Substitutions in a minibinder against an Exiguobacterium pentapeptide repeat protein

The target was a pentapeptide repeat-containing protein from an unclassified Exiguobacterium.

Target sequence: MVSSSREFDQCKTTGSSFESCTFGGVTVRGGDWSFVNLRHAPLRKMDWSDVRLVEADLYGADLKESRWTNAALTRAVLQHADCTAADFIGADMDGVDFTDVTLKKTKLDVMQAVQVARSLGAIVE

Starting binder sequence: QRLWKVVEIKEATTKDKDGEEVTVRAFIFRNSRTGRYLVWLFASNGVAEVDTETFATLEEAREEAKEAIEELEEEIRQ

Predicted structure:
Amino acid sequence: MVSSSREFDQCKTTGSSFESCTFGGVTVRGGDWSFVNLRHAPLRKMDWSDVRLVEADLYGADLKESRWTNAALTRAVLQHADCTAADFIGADMDGVDFTDVTLKKTKLDVMQAVQVARSLGAIVE
Amino acid sequence: QRLWKVVEIKEATTKDKDGEEVTVRAFIFRNSRTGRYLVWLFASNGVAEVDTETFATLEEAREEAKEAIEELEEEIRQ
């Protein structure tokens, strides 16, 4: 799927597949992207603030420099995604497993950072 | 079990664009199994900056901590 300049304003795209899609010039403004297939999607520098992505599949996606402020990412799959310089502050990431996620200069709130620590085996006796 | 243990904390203070004081702390952790180190930052404004890269020596981690603090301070001042 090839995307050109387009806007998804308050769209309901639940369950859709965007695997192999290019996102050049795409703007997303709110909406419900829950259960979407975004595996390996090129989402670098995109702004997903305030978007609902519950259980979205972001396996292997390029999330470098992306913004997820106040996004709903509950139980989203982030395995093998590149979150370098991504900003997740305020996002709901309950149930996200950070094992095998690339985190480099990644902005998190404190509770999210604790969640990452648990994925790395930082266990308190 | 605790695999990652804090072995050093470095601290710096700056002001944001509104003049509010923000303290940045770099926590250096050592893995008890591998002996490797990692560096995470926590700022008093509620921001954490995490990085899964590890370093073989404490001195390498100290260098990273110093650089990371300076970079985050610059971001905070903007």

All structures and binding effects described here came from computation, and none was measured.

Round 1 made A48→N and E75→W in the starting binder, the initial reference. A48, on strand 4, had a backbone hydrogen bond with target L108; helical E75 had a salt bridge with target K107. Once these were introduced, the predicted interaction weakened. N48 added a hydrogen bond to the L108 backbone, but W75 merely packed against K107, so lost charge pairing may have outweighed the gain.

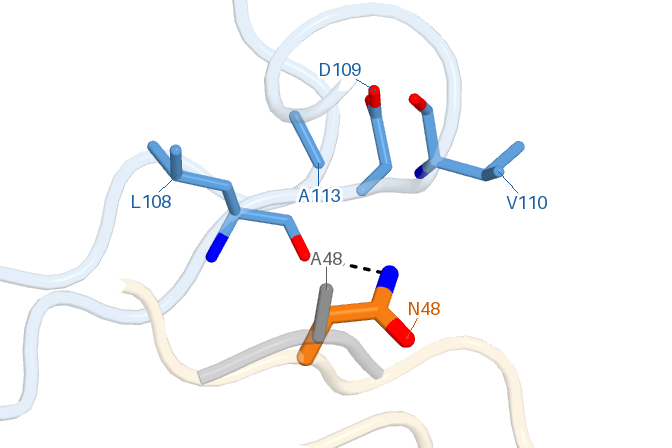
A48→N beside target L108, D109, V110 and A113, with the old side chain gray, the new one orange and target residues blue. These views use one predicted model apiece and draw its polar contacts as dashes; some don't hold up in repeat predictions, and the text doesn't count them.

Round 2 made E49→Q and E67→K. E49, on strand 4, lay against target K105 and K107, salt-bridging the latter; helical E67 had no steady target contact. In silico, affinity improved over the reference, and this variant replaced it. Q49 kept the packing and hydrogen-bonded to K107, while K67 made no lasting contact. A neutral partner apparently sufficed for K107 here, though neither substitution was tested alone.

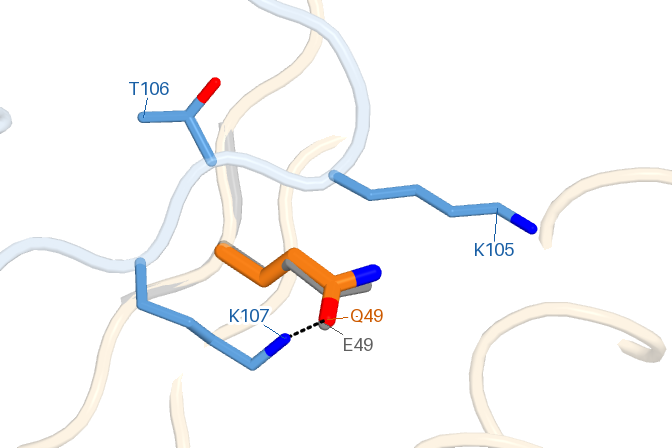
E49→Q beside target K105, T106 and K107.

Round 3 made E71→K and E75→N, replacing the helix's salt-bridge partners for target K105 and K107. This binder was predicted to engage the target far less tightly than the reference. No reliable binding mode emerged, plausibly because both acids were gone and a positive charge now faced the lysines.

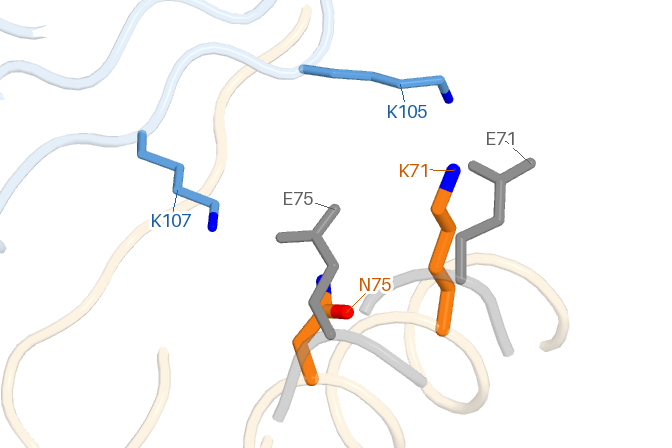
E71→K and E75→N with target K105 and K107.

Round 4 made W4→M and Q49→T. W4, on strand 1, rested on target I123, and Q49 contacted target K105 and K107. With these in place, the modelled interaction weakened sharply. M4 packed against A122 instead, T49 kept only K105, and binder F29 lost I123. The smaller side chains may have left I123 and K107 poorly covered.

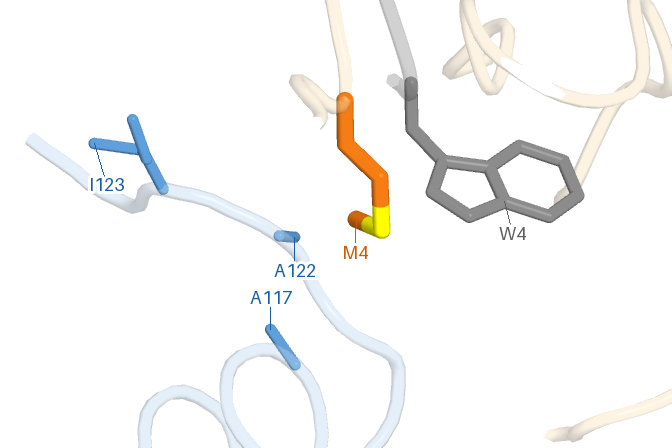
W4→M near target A117, A122 and I123.

Round 5 made L3→I, W40→N and D51→F. Loop residue L3 grazed target G121 and A122; W40, on strand 3, covered target helix residues A113, V116, A117 and L120; D51, on strand 4, lay against target K104. Computed affinity fell far below the reference, with no dependable placement. Taking a large aromatic ring off that hydrophobic helix seemed the likeliest of the possible causes.

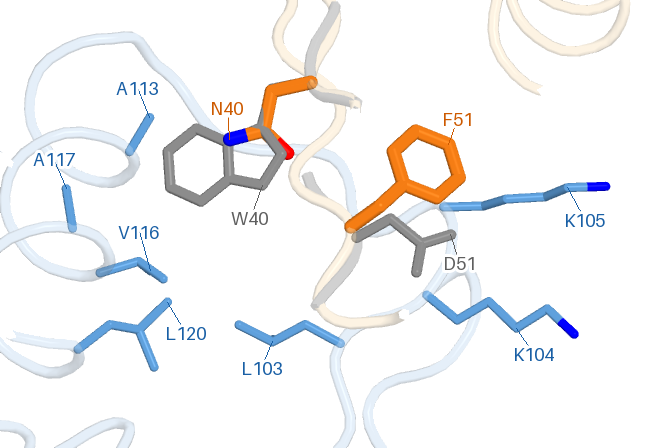
W40→N and D51→F, overlaid on the earlier design's pose, with target L103–K105, A113, V116, A117 and L120.

Round 6 made W4→V and A48→W, where the binder had packed on target I123 and bonded to the target L108 backbone, respectively. The resulting binder held the target less tightly in the model. W48 kept the bond and reached V110 and A113, but V4 only brushed A122, and binder F29, F42 and Q49 lost interactions. Either shrinking position 4 or crowding position 48 could have been responsible.

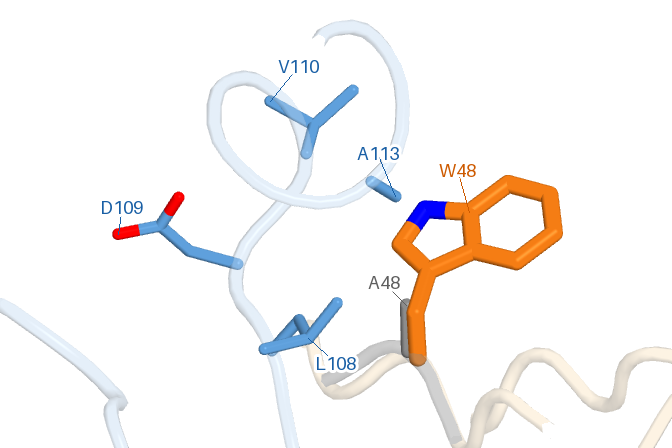
A48→W beside target L108, D109, V110 and A113.

Round 7 made L3→P and Q49→E. L3 lightly touched target G121 and A122, while Q49 lay along target K105 and hydrogen-bonded to K107. Once these were made, the predicted interaction weakened. E49 regained the K107 salt bridge but not the K105 packing, and P3 only grazed G121. This fitted a preference for glutamine at 49, although proline may also have constrained the loop.

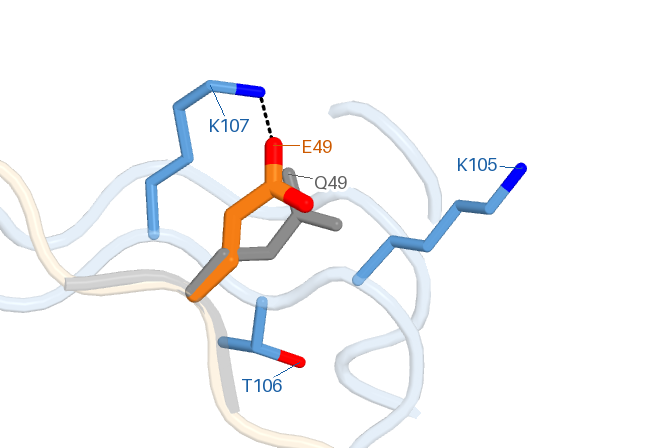
Q49→E beside target K105, T106 and K107.

Round 8 made L3→Q and Q49→S, changing the same contacts with target G121, A122, K105 and K107. In silico, affinity declined relative to the reference. Q3 skimmed G121, and S49 packed only on K107, perhaps being too short to span both lysines. Binder K67 also came near the like-charged K105, and binder F29 left target I123.

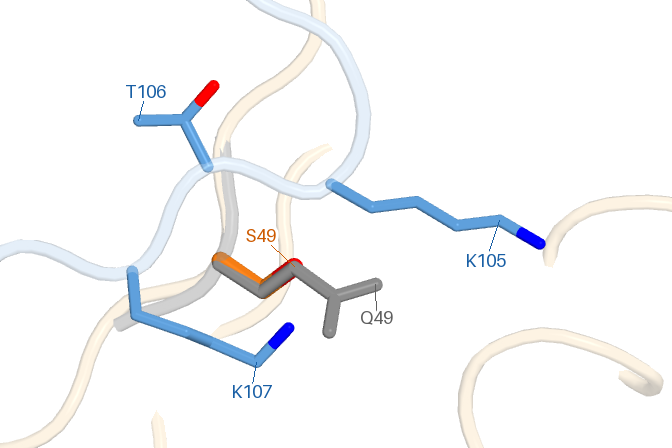
Q49→S beside target K105, T106 and K107.

Round 9 made R2→F and A48→E. Loop residue R2 brushed target A122, and A48 paired with the target L108 backbone. This binder was predicted to engage far less tightly, and its position on the target was uncertain. Glutamate may have been ill-suited beside the target's nonpolar V110 and A113 and acidic D109, though F2 could have contributed.

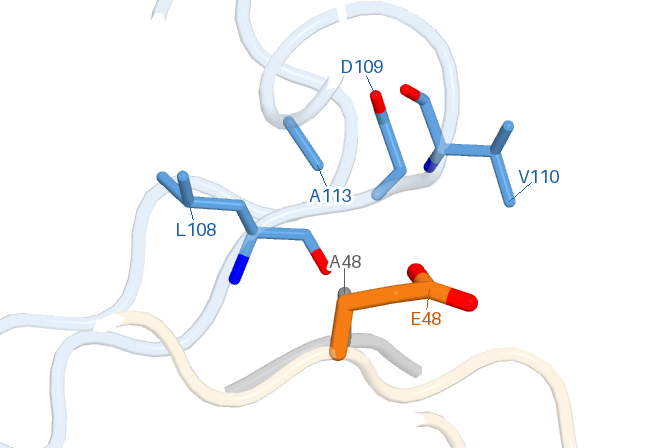
A48→E beside target L108, D109, V110 and A113.

Round 10 made L3→E, G46→V and E53→I. L3 grazed target G121 and A122, G46 on strand 4 skimmed target L108–V110, and loop residue E53 had no steady contact. With these introduced, the modelled interaction became much weaker. E3 brushed A122, V46 gained a backbone hydrogen bond with V110, and I53 packed on K104. Binder F42 shifted from A113 to V110, and Q49 stopped packing on K107. These exchanges did not readily explain so large a decline.

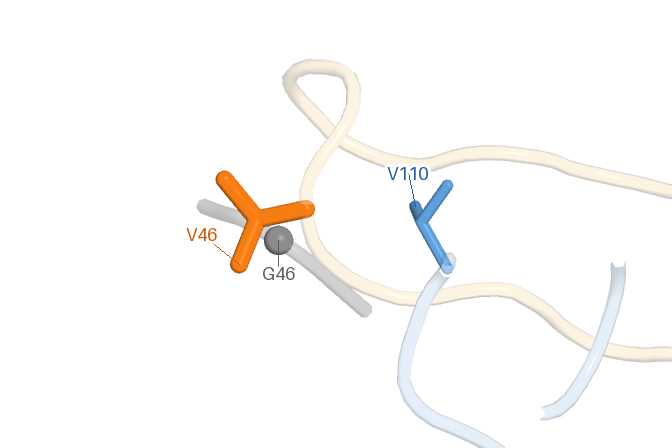
G46→V beside target V110.

Round 11 made R2→Q and V50→D. R2 lightly touched target A122. V50, on strand 4, packed against target L103 and L108 and formed backbone hydrogen bonds with K105 and T106. Computed affinity dropped steeply, and no credible complex emerged. Burying a charge between leucines was probably costly, and aspartate also favors strands less than valine does.

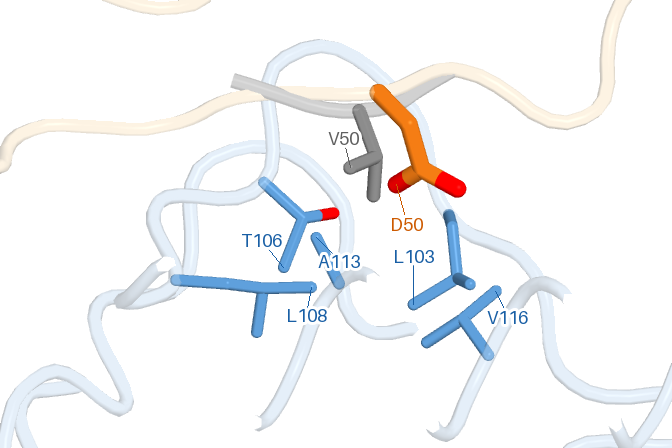
V50→D, overlaid on the earlier design's pose, with target L103, T106, L108, A113 and V116.

Round 12 made A43→L and A48→V. A43, on strand 3, had no steady target contact, and A48 bonded to the target L108 backbone. The binder bearing both was predicted to engage more tightly and became the reference. V48 kept that bond and packed against V110 and A113, while L43 stayed off the interface. Binder V47 gained target K107 and T52 gained L120, although F29 and F42 lost contacts. Compact, strand-favoring valine plausibly suited this nonpolar patch, but its effect was not separated from that of L43.

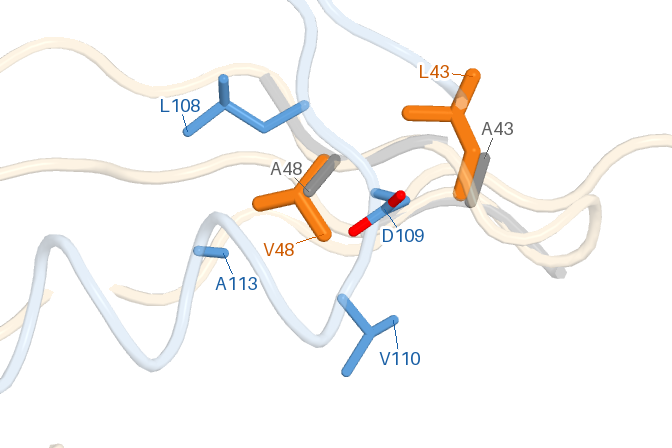
A48→V and A43→L with target L108, D109, V110 and A113.

Round 13 made V50→A and E71→L. V50 sat against target L103 and L108, and E71 salt-bridged target K105. Once both were introduced, the predicted interaction weakened. A50 retained the backbone bonds and L108 but lost L103, and L71 hardly reached K105. Poorer hydrophobic filling and the missing charge pair could each have mattered.

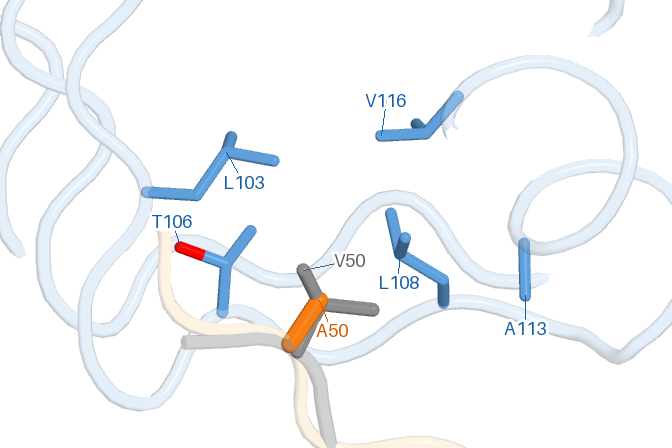
V50→A with target L103, T106, L108, A113 and V116.

Round 14 made Q1→R and W40→F. Terminal Q1 brushed target V124, and W40 spanned target A113, V116, A117 and L120. In silico, affinity fell below the reference. R1 grazed I123 and E125, F40 only skimmed A113, and binder T52 lost a hydrogen bond to the target L103 backbone. Phenylalanine appeared too small to cover the helix as tryptophan had.

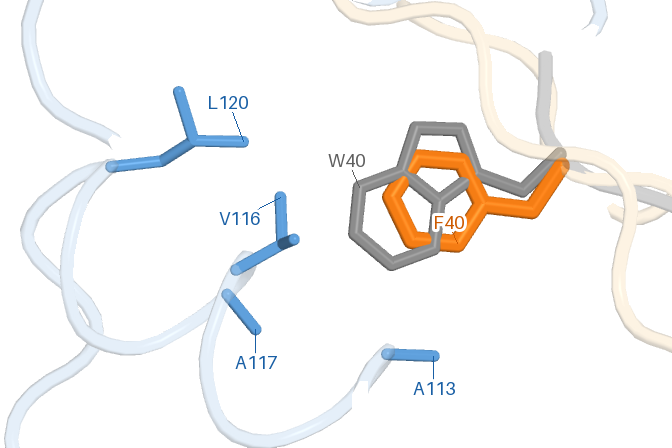
W40→F facing target A113, V116, A117 and L120.

Round 15 made Q1→D and D51→P. Q1 was in slight contact with target V124, and D51 packed against target K104. This binder was predicted to engage far less tightly, with no trustworthy pose. Proline lacks a backbone NH and restricts the chain, so it may have distorted the strand between binder V50 and T52, both backbone-bonded to the target.

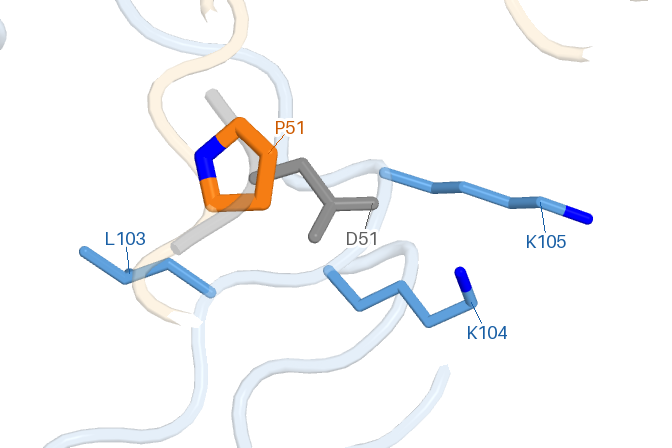
D51→P beside target L103, K104 and K105.

Round 16 made V47→H and V50→Y on strand 4. V47 packed against target I89 and K107, and V50 against target L103 and L108. With these in place, the modelled interaction weakened greatly, and the binder could not be placed reliably. Bulkier, more polar rings probably fitted poorly where the valines had been.

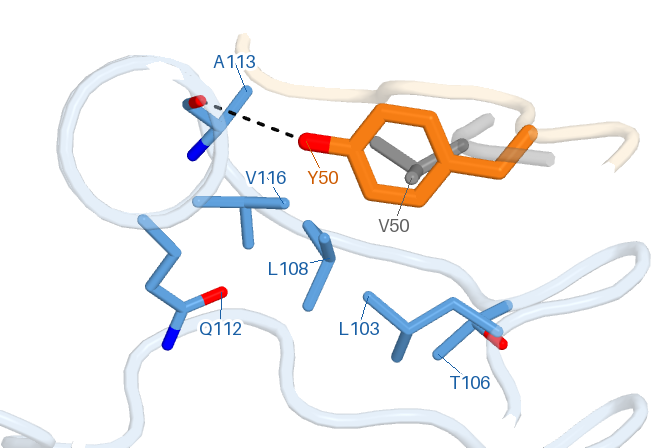
V50→Y with target L103, T106, L108, Q112, A113 and V116.

Round 17 made Q1→K and E75→N. Q1 grazed target V124, and E75 salt-bridged target K107. Computed affinity declined relative to the reference. Neither new residue held a steady contact, and binder Q49 lost its hydrogen bond to K107. As in rounds 1 and 3, removing the acid at 75 was a plausible cause.

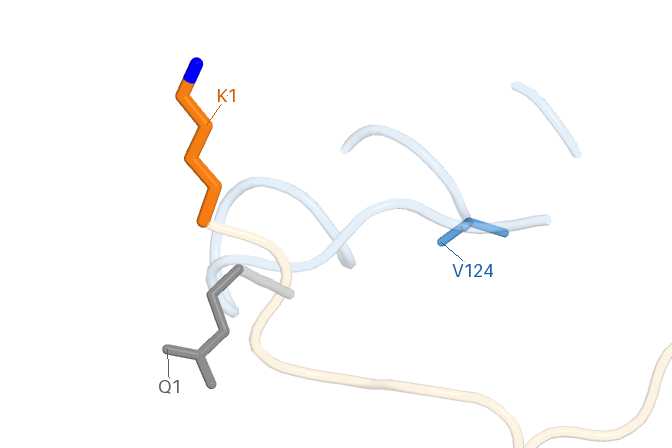
Q1→K near target V124.

Round 18 made F27→Y, L38→F and L72→M. F27 and L38, on strands 2 and 3, had no steady target contact, and helical L72 just reached target K107. The binder bearing these was predicted to engage more tightly and became the reference. Their own contacts were unchanged, but binder W4 gained target A117 and D51 hydrogen-bonded to the K105 backbone, while the Q49–K107 hydrogen bond and T52–L120 packing disappeared. Repacking within the binder may have adjusted the fit; the contacts did not settle the reason.

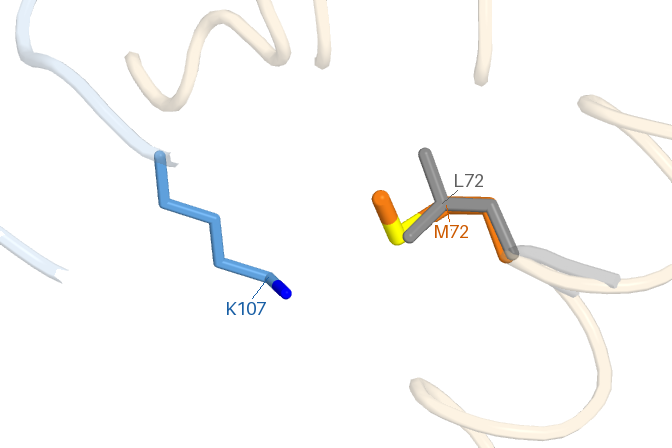
L72→M near target K107.

That variant was the best overall, with a confidently modelled interface and far better predicted binding than the start. It carried F27→Y, L38→F, A43→L, A48→V, E49→Q, E67→K and L72→M.

Final binder sequence: QRLWKVVEIKEATTKDKDGEEVTVRAYIFRNSRTGRYFVWLFLSNGVVQVDTETFATLEEAREEAKKAIEEMEEEIRQ

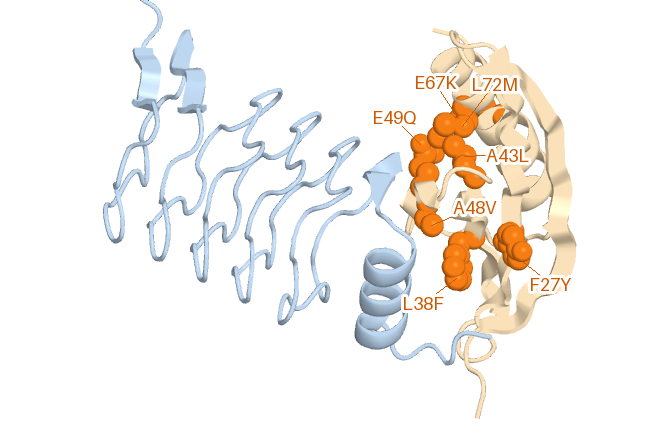
The final complex, with the target pale blue, the binder pale orange and side chains that differ from the start as orange spheres.

Overall, the predictions favored a binder strand whose positions 48, 50 and 52 paired backbone to backbone with the target's L103–L108 stretch. Compact hydrophobic side chains suited it: valine at 47 against target I89, at 48 against V110 and A113, and at 50 against L103 and L108. Tryptophans at binder positions 40 and 4 covered the target's nonpolar surface from A113 to A122. Binder glutamates 71 and 75 complemented target K105 and K107, with glutamine favored at 49.

The predictions argued against shrinking either tryptophan, removing those glutamates, placing an acid at 48 or proline at 51, and making position 50 charged, bulky or smaller. Because every round combined substitutions, these preferences for individual positions remained inferences.